User: A glutamate sits in a short loop just past a helix of my target, a type II toxin-antitoxin VapC family toxin from Candidatus Methanoperedenaceae. What does an antibody Fv need to bind around it?

Target: MTESKKPGSKIILDTCVLLEYFLNSKKADEVEKLLNKIVSGELEGHISSSTITEITTIFIRENAENKIPEVLDFLKNSFLIIDTTPEIAFLAGTIKAKYQTREKGLSHVDAVICASAILFDCTIVTYDSEFDRVSEVIIKRPQNIK

Starting Fv: VH: QVQLKQSDAELVKPGASVKISCKASGYTLKPNVIHWVKQKPEQGLDWIGYIQVKEGEAKYNEKFKDKVTLTADKSSSTASMHLNSLTSEDSAVYFCKRIFNRSSYWGQGTTLTVSS VL: DILMTQSHKFMSTSVGDRVSITCKASQDVYTRVAWYQQKPGRSPKVLIYSASYRATGVPDRFTGSGSGTDFTLTISNVQSEDLTDYFCQQFNDLPFTFGVGTKLELK

Structure prediction before any mutation:
Amino acid sequence: MTESKKPGSKIILDTCVLLEYFLNSKKADEVEKLLNKIVSGELEGHISSSTITEITTIFIRENAENKIPEVLDFLKNSFLIIDTTPEIAFLAGTIKAKYQTREKGLSHVDAVICASAILFDCTIVTYDSEFDRVSEVIIKRPQNIK
Amino acid sequence: QVQLKQSDAELVKPGASVKISCKASGYTLKPNVIHWVKQKPEQGLDWIGYIQVKEGEAKYNEKFKDKVTLTADKSSSTASMHLNSLTSEDSAVYFCKRIFNRSSYWGQGTTLTVSS
Amino acid sequence: DILMTQSHKFMSTSVGDRVSITCKASQDVYTRVAWYQQKPGRSPKVLIYSASYRATGVPDRFTGSGSGTDFTLTISNVQSEDLTDYFCQQFNDLPFTFGVGTKLELK
């Protein structure tokens, strides 16, 4: 814990968390409670710019392209969007290589989220258990965010 | 385009109660949390609390807990602030707002005057 | 409750000057501070969020700095429309308290 950072108040959301909300899955109400804490100002929310790529792709595939401007406006106003700089890209590659096994590996975007979390001192919020292996980051499930 | 529209100015007598409303428009997919702020002339701004419009859950500044009740109507996207047992100290401009990182949506303000 | 102190209720300046408005928190609020501008009879407008990020549409002459307990809003090349009220607010803990404000006046 650094002297200048409030533990757990800075979070970065994995794309899967946002998709549960936007696609109105059975977990949507749980994610909405988390989003309310971000929009209320109680939490400082972050997303990777790669999350915008993933959400845009899914919305087009689900024939919901007409909703993309509204969703992007929400994301842009509610989150700090972390770009994949060369520094983040390098660290992401290091993490991806370190935790790659024959049977398991982090996706490119998951590695970028990990690198972003390290450099911005964020807790990663995700449903994906693959993040639990990465010892450099703190992981929480949406339901466990106070 | 997001808009927060507040109810009209009120002139009321001490001891009465009043309801100030705030209607949000332009949202369909987003969480809607409405904050309330009090501004007295020359005294700055006081954060009153917020309400989650869909869930109806509210949080209050302890300073206002016995004075203010926040409610919401999900179907009309309207948040309301109820002030009870009014005194001259309650005369102020009251704002509703959404808080977020990059831009600000404030209602136009509702002036409450408590006068005998 | 976290107290946000703006030590100068009034500050005098001239058009074209550089002015710095300060805000001090009674405890560590990290970077969870916003700055607002308010013109008479109007709603406040956010200028700076998270201590140093300019809000959409805010001119480059407004900059925010600081972390921990000491925060500064700097206005370079002051314009006549900048001669109004400025407030800080913390978002570290509920209640999200404001400073009492600083009024920037023509010298």
């Amino acid at each position: 814990m650094t002297e200048s950072k409030k533990p757990g108040s800075k979070i970065i959301l994995d794309t899967c968390v946002l998709l549960e909300y936007f696609l109105n899955s059975k977990k949507a109400d749980e994610v909405e409670k988390l989003l309310n804490k971000i929009v209320s100002g109680e939490l400082e929310g972050h997303i990777s710019s790669s999350t915008i790529t993933e959400i845009t792709t899914i919305f087009i595939r689900e024939n919901a392209e007409n909703k993309i401007p509204e969703v992007l406006d929400f994301l842009k106003n509610s989150f700090l969007i972390i770009d994949t700089t060369p520094e983040i890209a390098f660290l992401a590659g290091t993490i991806k290589a370190k935790y790659q096994t024959r049977e398991k590996g982090l996706s490119h975007v998951d590695a970028v989220i990990c690198a972003s979390a390290i450099l911005f001192d964020c807790t990663i919020v995700t449903y994906d258990s693959e993040f639990d292996r990465v010892s450099e980051v703190i992981i929480k499930r949406p339901q466990n965010i106070k | 385009q997001v808009q927060l529209k507040q109810s009209d100015a009120e002139l009321v007598k001490p001891g009465a109660s009043v309801k100030i409303s705030c209607k949000a428009s332009g949202y369909t997919l987003k969480p809607n949390v409405i904050h309330w702020v009090k501004q007295k002339p020359e005294q700055g701004l006081d954060w009153i609390g917020y309400i989650q419009v869909k869930e109806g859950e509210a949080k209050y500044n302890e300073k206002f807990k016995d004075k203010v009740t926040l409610t919401a109507d999900k179907s009309s996207s309207t948040a309301s602030m109820h002030l009870n047992s009014l005194t001259s100290e309650d005369s102020a401009v009251y704002f509703c707002k959404r808080i977020f990182n990059r831009s600000s949506y404030w209602g136009q303000g509702t002036t409450l005057t408590v006068s005998s | 409750d976290i107290l946000m102190t703006q030590s100068h209720k009034f500050m005098s300046t001239s058009v074209g000057d550089r002015v710095s408005i300060t805000c001090k928190a009674s405890q560590d609020v990290y970077t969870r501070v916003a700055w607002y501008q308010q013109k008479p009879g109007r709603s406040p407008k956010v200028l700076i969020y998270s201590a140093s990020y300019r809000a959409t549409g805010v001119p480059d002459r407004f900059t925010g700095s600081g972390s921990g307990t000491d925060f500064t809003l700097t206005i370079s090349n002051v314009q006549s429309e900048d001669l109004t009220d400025y407030f800080c607010q913390q978002f570290n803990d509920l209640p999200f308290t404001f400073g009492v404000g600083t009024k920037l006046e023509l010298k």

Reply: That is target E42, which meets both the heavy chain (HC) and the light chain (LC). Numbering is sequential along each chain. Every structure and binding outcome here is a computer prediction, not a measurement. Each variant is compared with the reference, the best design so far.

User: I need a binder at least as good as the reference. Does HC R102N clear that bar?

Reply: Yes, it is predicted to surpass it. The CDR-H3 arginine only brushes target K76, N77 and F79, whereas asparagine hydrogen-bonds to the K76 backbone. A short, neutral amide probably suits this helix end better. This becomes the reference.

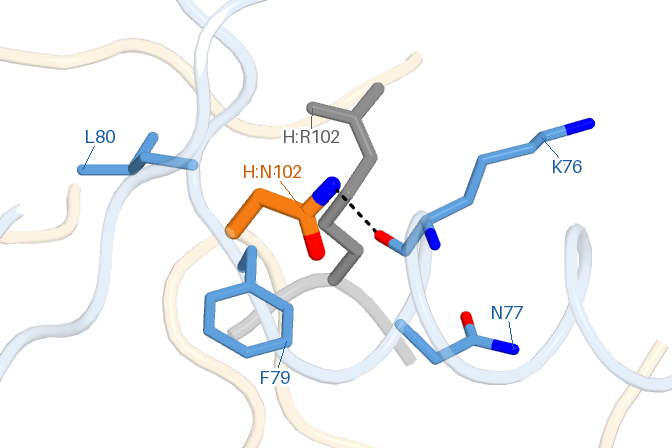
HC R102N, with the old side chain gray, the new one orange, and target K76, N77, F79 and L80 blue. These views use one predicted model apiece and draw its polar contacts as dashes; the discussion ignores those that don't recur across predictions.

User: Suppose HC N101D were present. Would this be a poorer binder?

Reply: Yes, a much poorer one in the prediction. The asparagine hydrogen-bonds to the backbone of target S78, while the variant has no reliable placement. Aspartate has a similar shape, so the likely trouble is negative charge near backbone carbonyls.

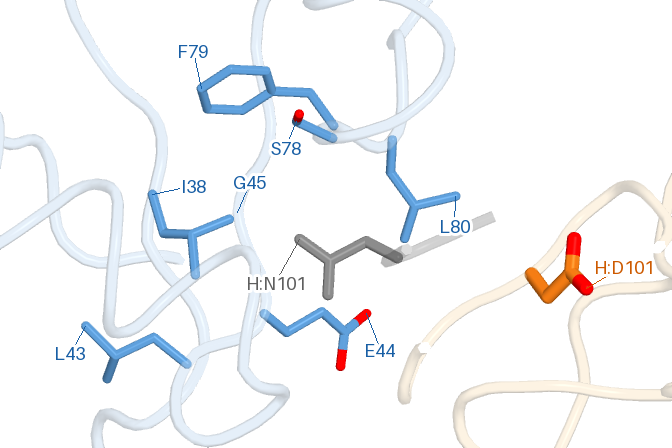
HC N101D laid onto the reference pose, near target S78, F79 and L80.

User: If we introduce HC F100P/LC Y53D, should we expect improvement?

Reply: No, expect a steep decline. HC F100 rests against target N77 and S78, and LC Y53, in CDR-L2, grazes target F120. With both replaced, the binding mode is uncertain, and neither mutation can be blamed alone.

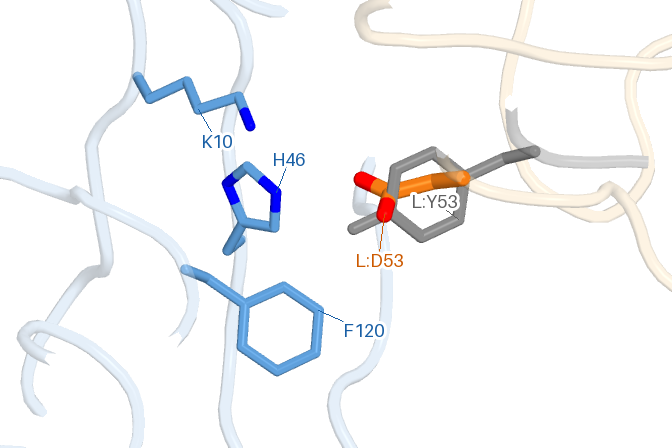
LC Y53D with target K10, H46 and F120.

User: Does HC E55L at least match the reference?

Reply: No, it is predicted to fall far short. This CDR-H2 glutamate hydrogen-bonds to target N36, although it lies near the like-charged target E32. Leucine keeps no stable contact, so losing a polar partner seems to outweigh any relief from repulsion.

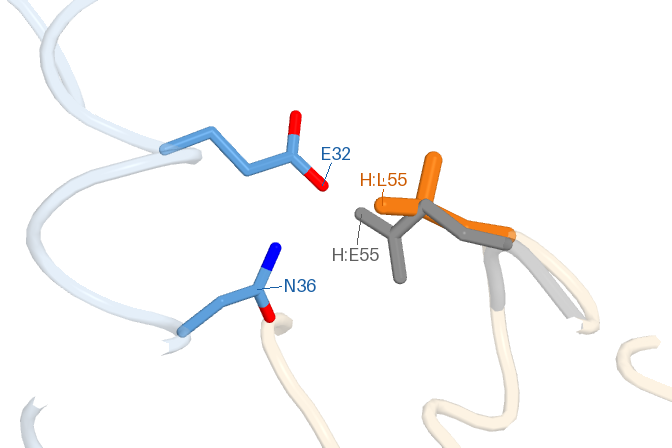
HC E55L with target E32 and N36.

User: Would LC Y30H/F96I make it a poorer binder?

Reply: Yes, far poorer as modelled. LC Y30 lies against target K5 and hydrogen-bonds to its backbone, while LC F96 covers target G41 and E42. No dependable complex emerges. The smaller side chains may cover these loops less well, but their effects are not separated.

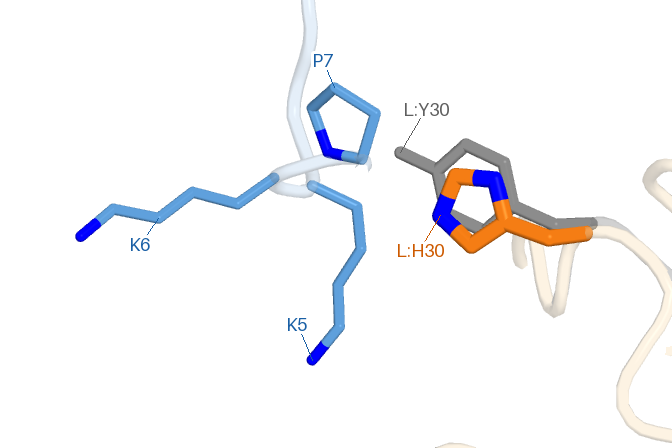
LC Y30H laid onto the reference pose, near target K5, K6 and P7.

User: Should we expect HC F100S to improve it?

Reply: Yes, improvement is expected. Serine gives up the ring's packing against target N77 and S78 and only skims N77, but neighbouring HC N101 gains a hydrogen bond to the target K76 backbone. A smaller residue may let CDR-H3 settle better. The reference now carries HC F100S/R102N.

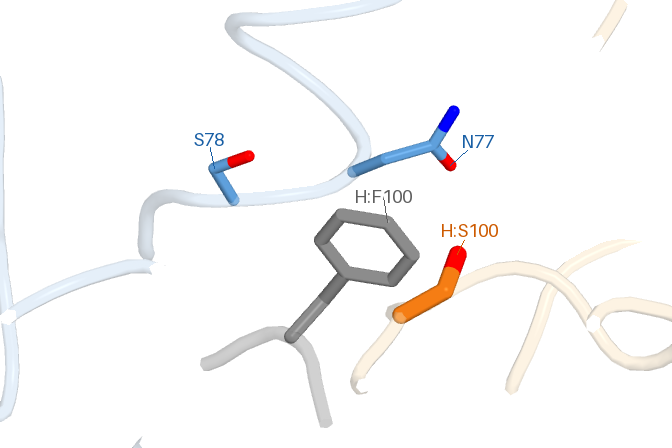
HC F100S with target N77 and S78.

User: Is HC S100D at least as good as that reference?

Reply: No, its predicted binding falls short. Aspartate makes fuller contact with target N77, while HC N101 loses its bond to the target K76 backbone and gains one to that of S78. The added charge may be unwelcome here despite the extra contact.

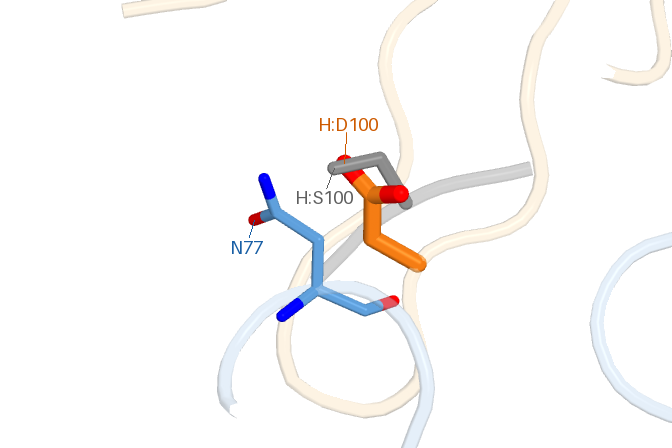
HC S100D with target N77.

User: Suppose it carried HC K59T/LC F96Y. Would binding suffer?

Reply: Yes, severely, according to the prediction. HC K59 forms a salt bridge with target E42, and LC F96 sits against target G41 and E42. The variant cannot be placed with confidence. Removing the charge, adding a hydroxyl, or both could disturb the hold on that loop.

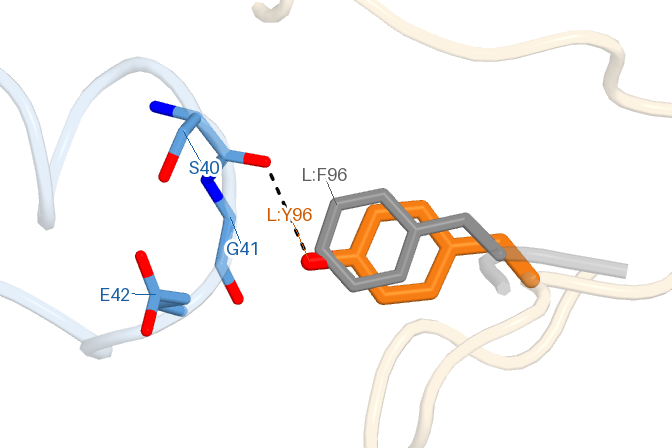
LC F96Y with target S40, G41 and E42.

User: With HC K30D/E55H, should we expect a gain?

Reply: No, expect no meaningful change. HC D30 still touches target F74 but lacks the lysine's salt bridge to target D73, and LC R32 loses its bridge to target E44. HC H55 drops the hydrogen bond to target N36, but HC Q52 gains one, which may explain why this fares better than leucine. The reference stays.

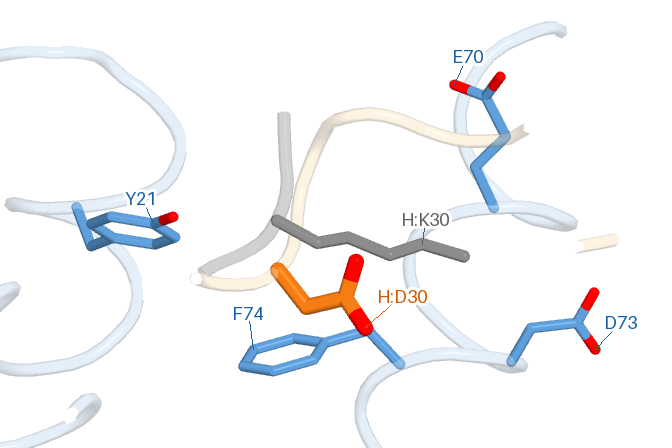
HC K30D with target Y21, E70, D73 and F74.

User: Does LC R32K meet the reference's standard?

Reply: No, it is computed to fall below it. The CDR-L1 arginine pairs with target E44 and hydrogen-bonds to the target G41 backbone. Lysine bonds to the target E42 backbone instead and nears the positive target K6. Charge alone apparently cannot replace arginine's broad, branched tip.

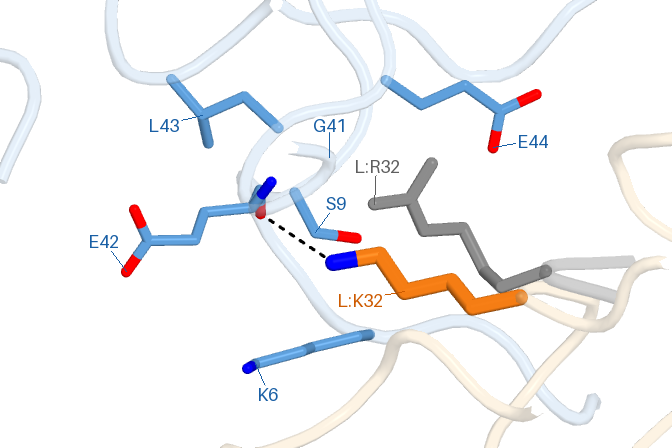
LC R32K with target K6, G41, E42 and E44.

User: Would the binder be poorer with HC H35Y?

Reply: Yes, a large loss is predicted. The CDR-H1 histidine nestles against target S40 and hydrogen-bonds to its backbone. Tyrosine may be too bulky, though there is no trustworthy pose to confirm that.

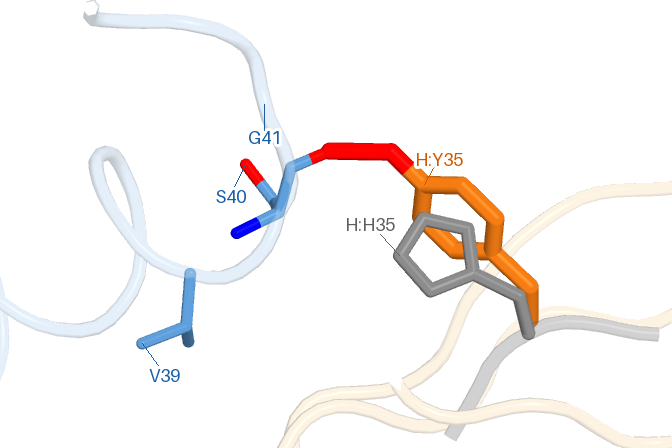
HC H35Y with target V39, S40 and G41.

User: If we introduce HC T28N/LC R32S, is improvement likely?

Reply: No, expect a sharp decline. HC N28 touches target E70 without the threonine's hydrogen bond, and LC S32 loses the arginine's hold on target G41 and E44. Serine is probably too short to reach them, although either mutation could contribute.

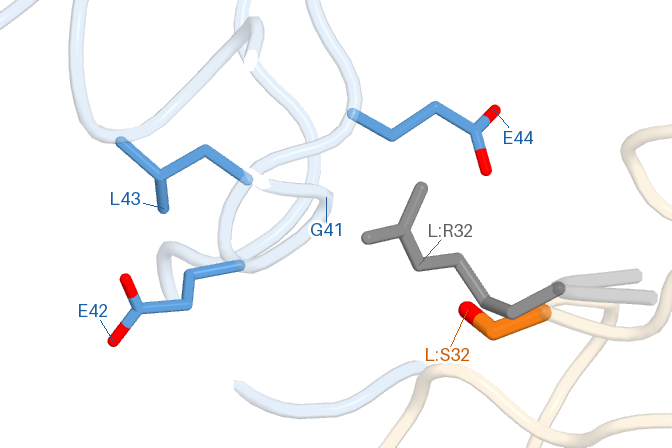
LC R32S with target G41, E42, L43 and E44.

User: Does HC P31K/LC L94I clear the bar?

Reply: No, it is predicted to fall short. HC P31 fits against hydrophobic target Y21, L35 and F74. Lysine gains a salt bridge to target E32 and a hydrogen bond to target N36, but leaves Y21 and L35. LC residue 94 hardly reaches target E42 either way, so lost hydrophobic packing is the likelier cause, though it is not isolated.

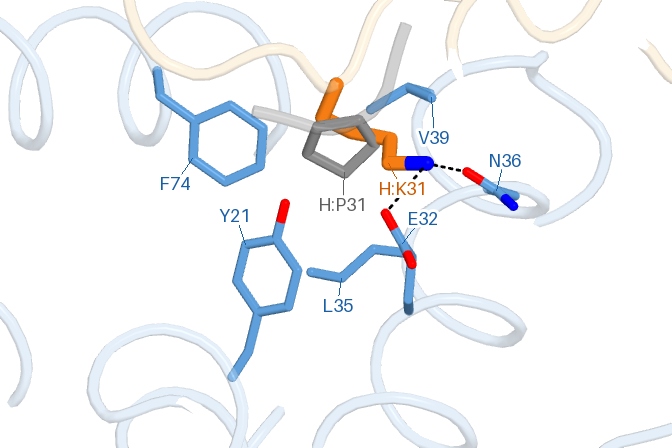
HC P31K with target Y21, E32, L35, N36 and F74.

User: Suppose HC N102Y were present. Would it bind less well?

Reply: Yes, less well as modelled. In this reference the asparagine only grazes target N77, whereas tyrosine lies against target F79 and L80. Those added contacts do not explain the decline.

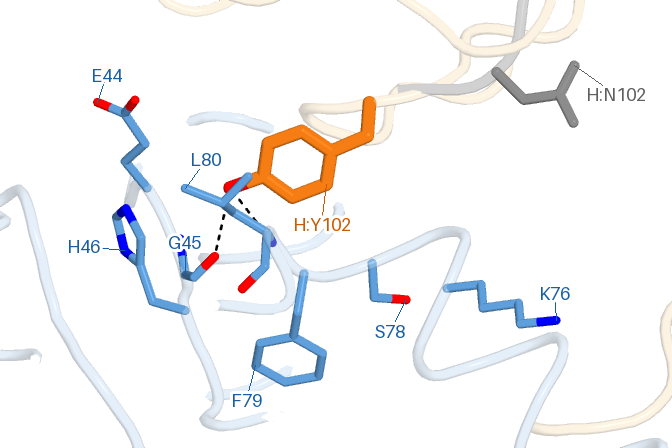
HC N102Y near target K76, F79 and L80, with the reference laid onto the new pose.

User: Should we expect HC N101P/LC N92E to improve the binder?

Reply: Yes, expect an improvement. Proline trades hydrogen bonds to the backbone of target K76, N77 and F79 for packing against S78, F79 and L80, and HC S100 gains a bond to the target N77 backbone. In CDR-L3, where asparagine has no lasting contact, glutamate forms a salt bridge with target K6. A stiffer loop, the charge pair, or both may help. Both mutations are kept.

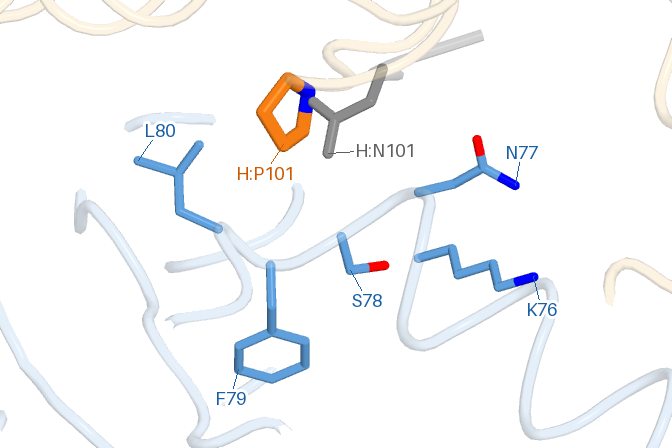
HC N101P with target K76, N77, S78, F79 and L80.

User: Which design is best overall?

Reply: HC F100S/N101P/R102N with LC N92E, which has a confidently modelled interface and is predicted to bind far better than the start.

Its sequence: VH: QVQLKQSDAELVKPGASVKISCKASGYTLKPNVIHWVKQKPEQGLDWIGYIQVKEGEAKYNEKFKDKVTLTADKSSSTASMHLNSLTSEDSAVYFCKRISPNSSYWGQGTTLTVSS VL: DILMTQSHKFMSTSVGDRVSITCKASQDVYTRVAWYQQKPGRSPKVLIYSASYRATGVPDRFTGSGSGTDFTLTISNVQSEDLTDYFCQQFEDLPFTFGVGTKLELK

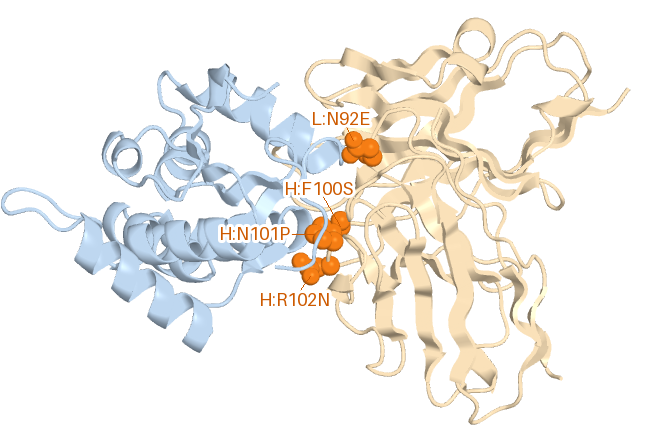
The final complex, with the target pale blue, the binder pale orange and the mutated side chains as orange spheres.

User: What does this target want from a binder?

Reply: Around target S40 to E44, the predictions favor hydrogen bonds from HC H35 and Y50, positive charges at HC K59 and LC R32, and an aromatic ring at LC F96. They also favor compact HC P31 on the hydrophobic patch, a polar CDR-H2 partner for target N36, and LC Y30 and acidic E92 beside target K6. Several of these preferences rest on paired mutations, and that for HC Y50 on contacts alone.

Along target K76 to L80, they favor a compact, uncharged serine, proline and asparagine at HC 100 to 102. They disfavor aspartate at HC 100 or 101, bulky residues at HC 35 or 102, leucine at HC 55, and shorter replacements for LC R32.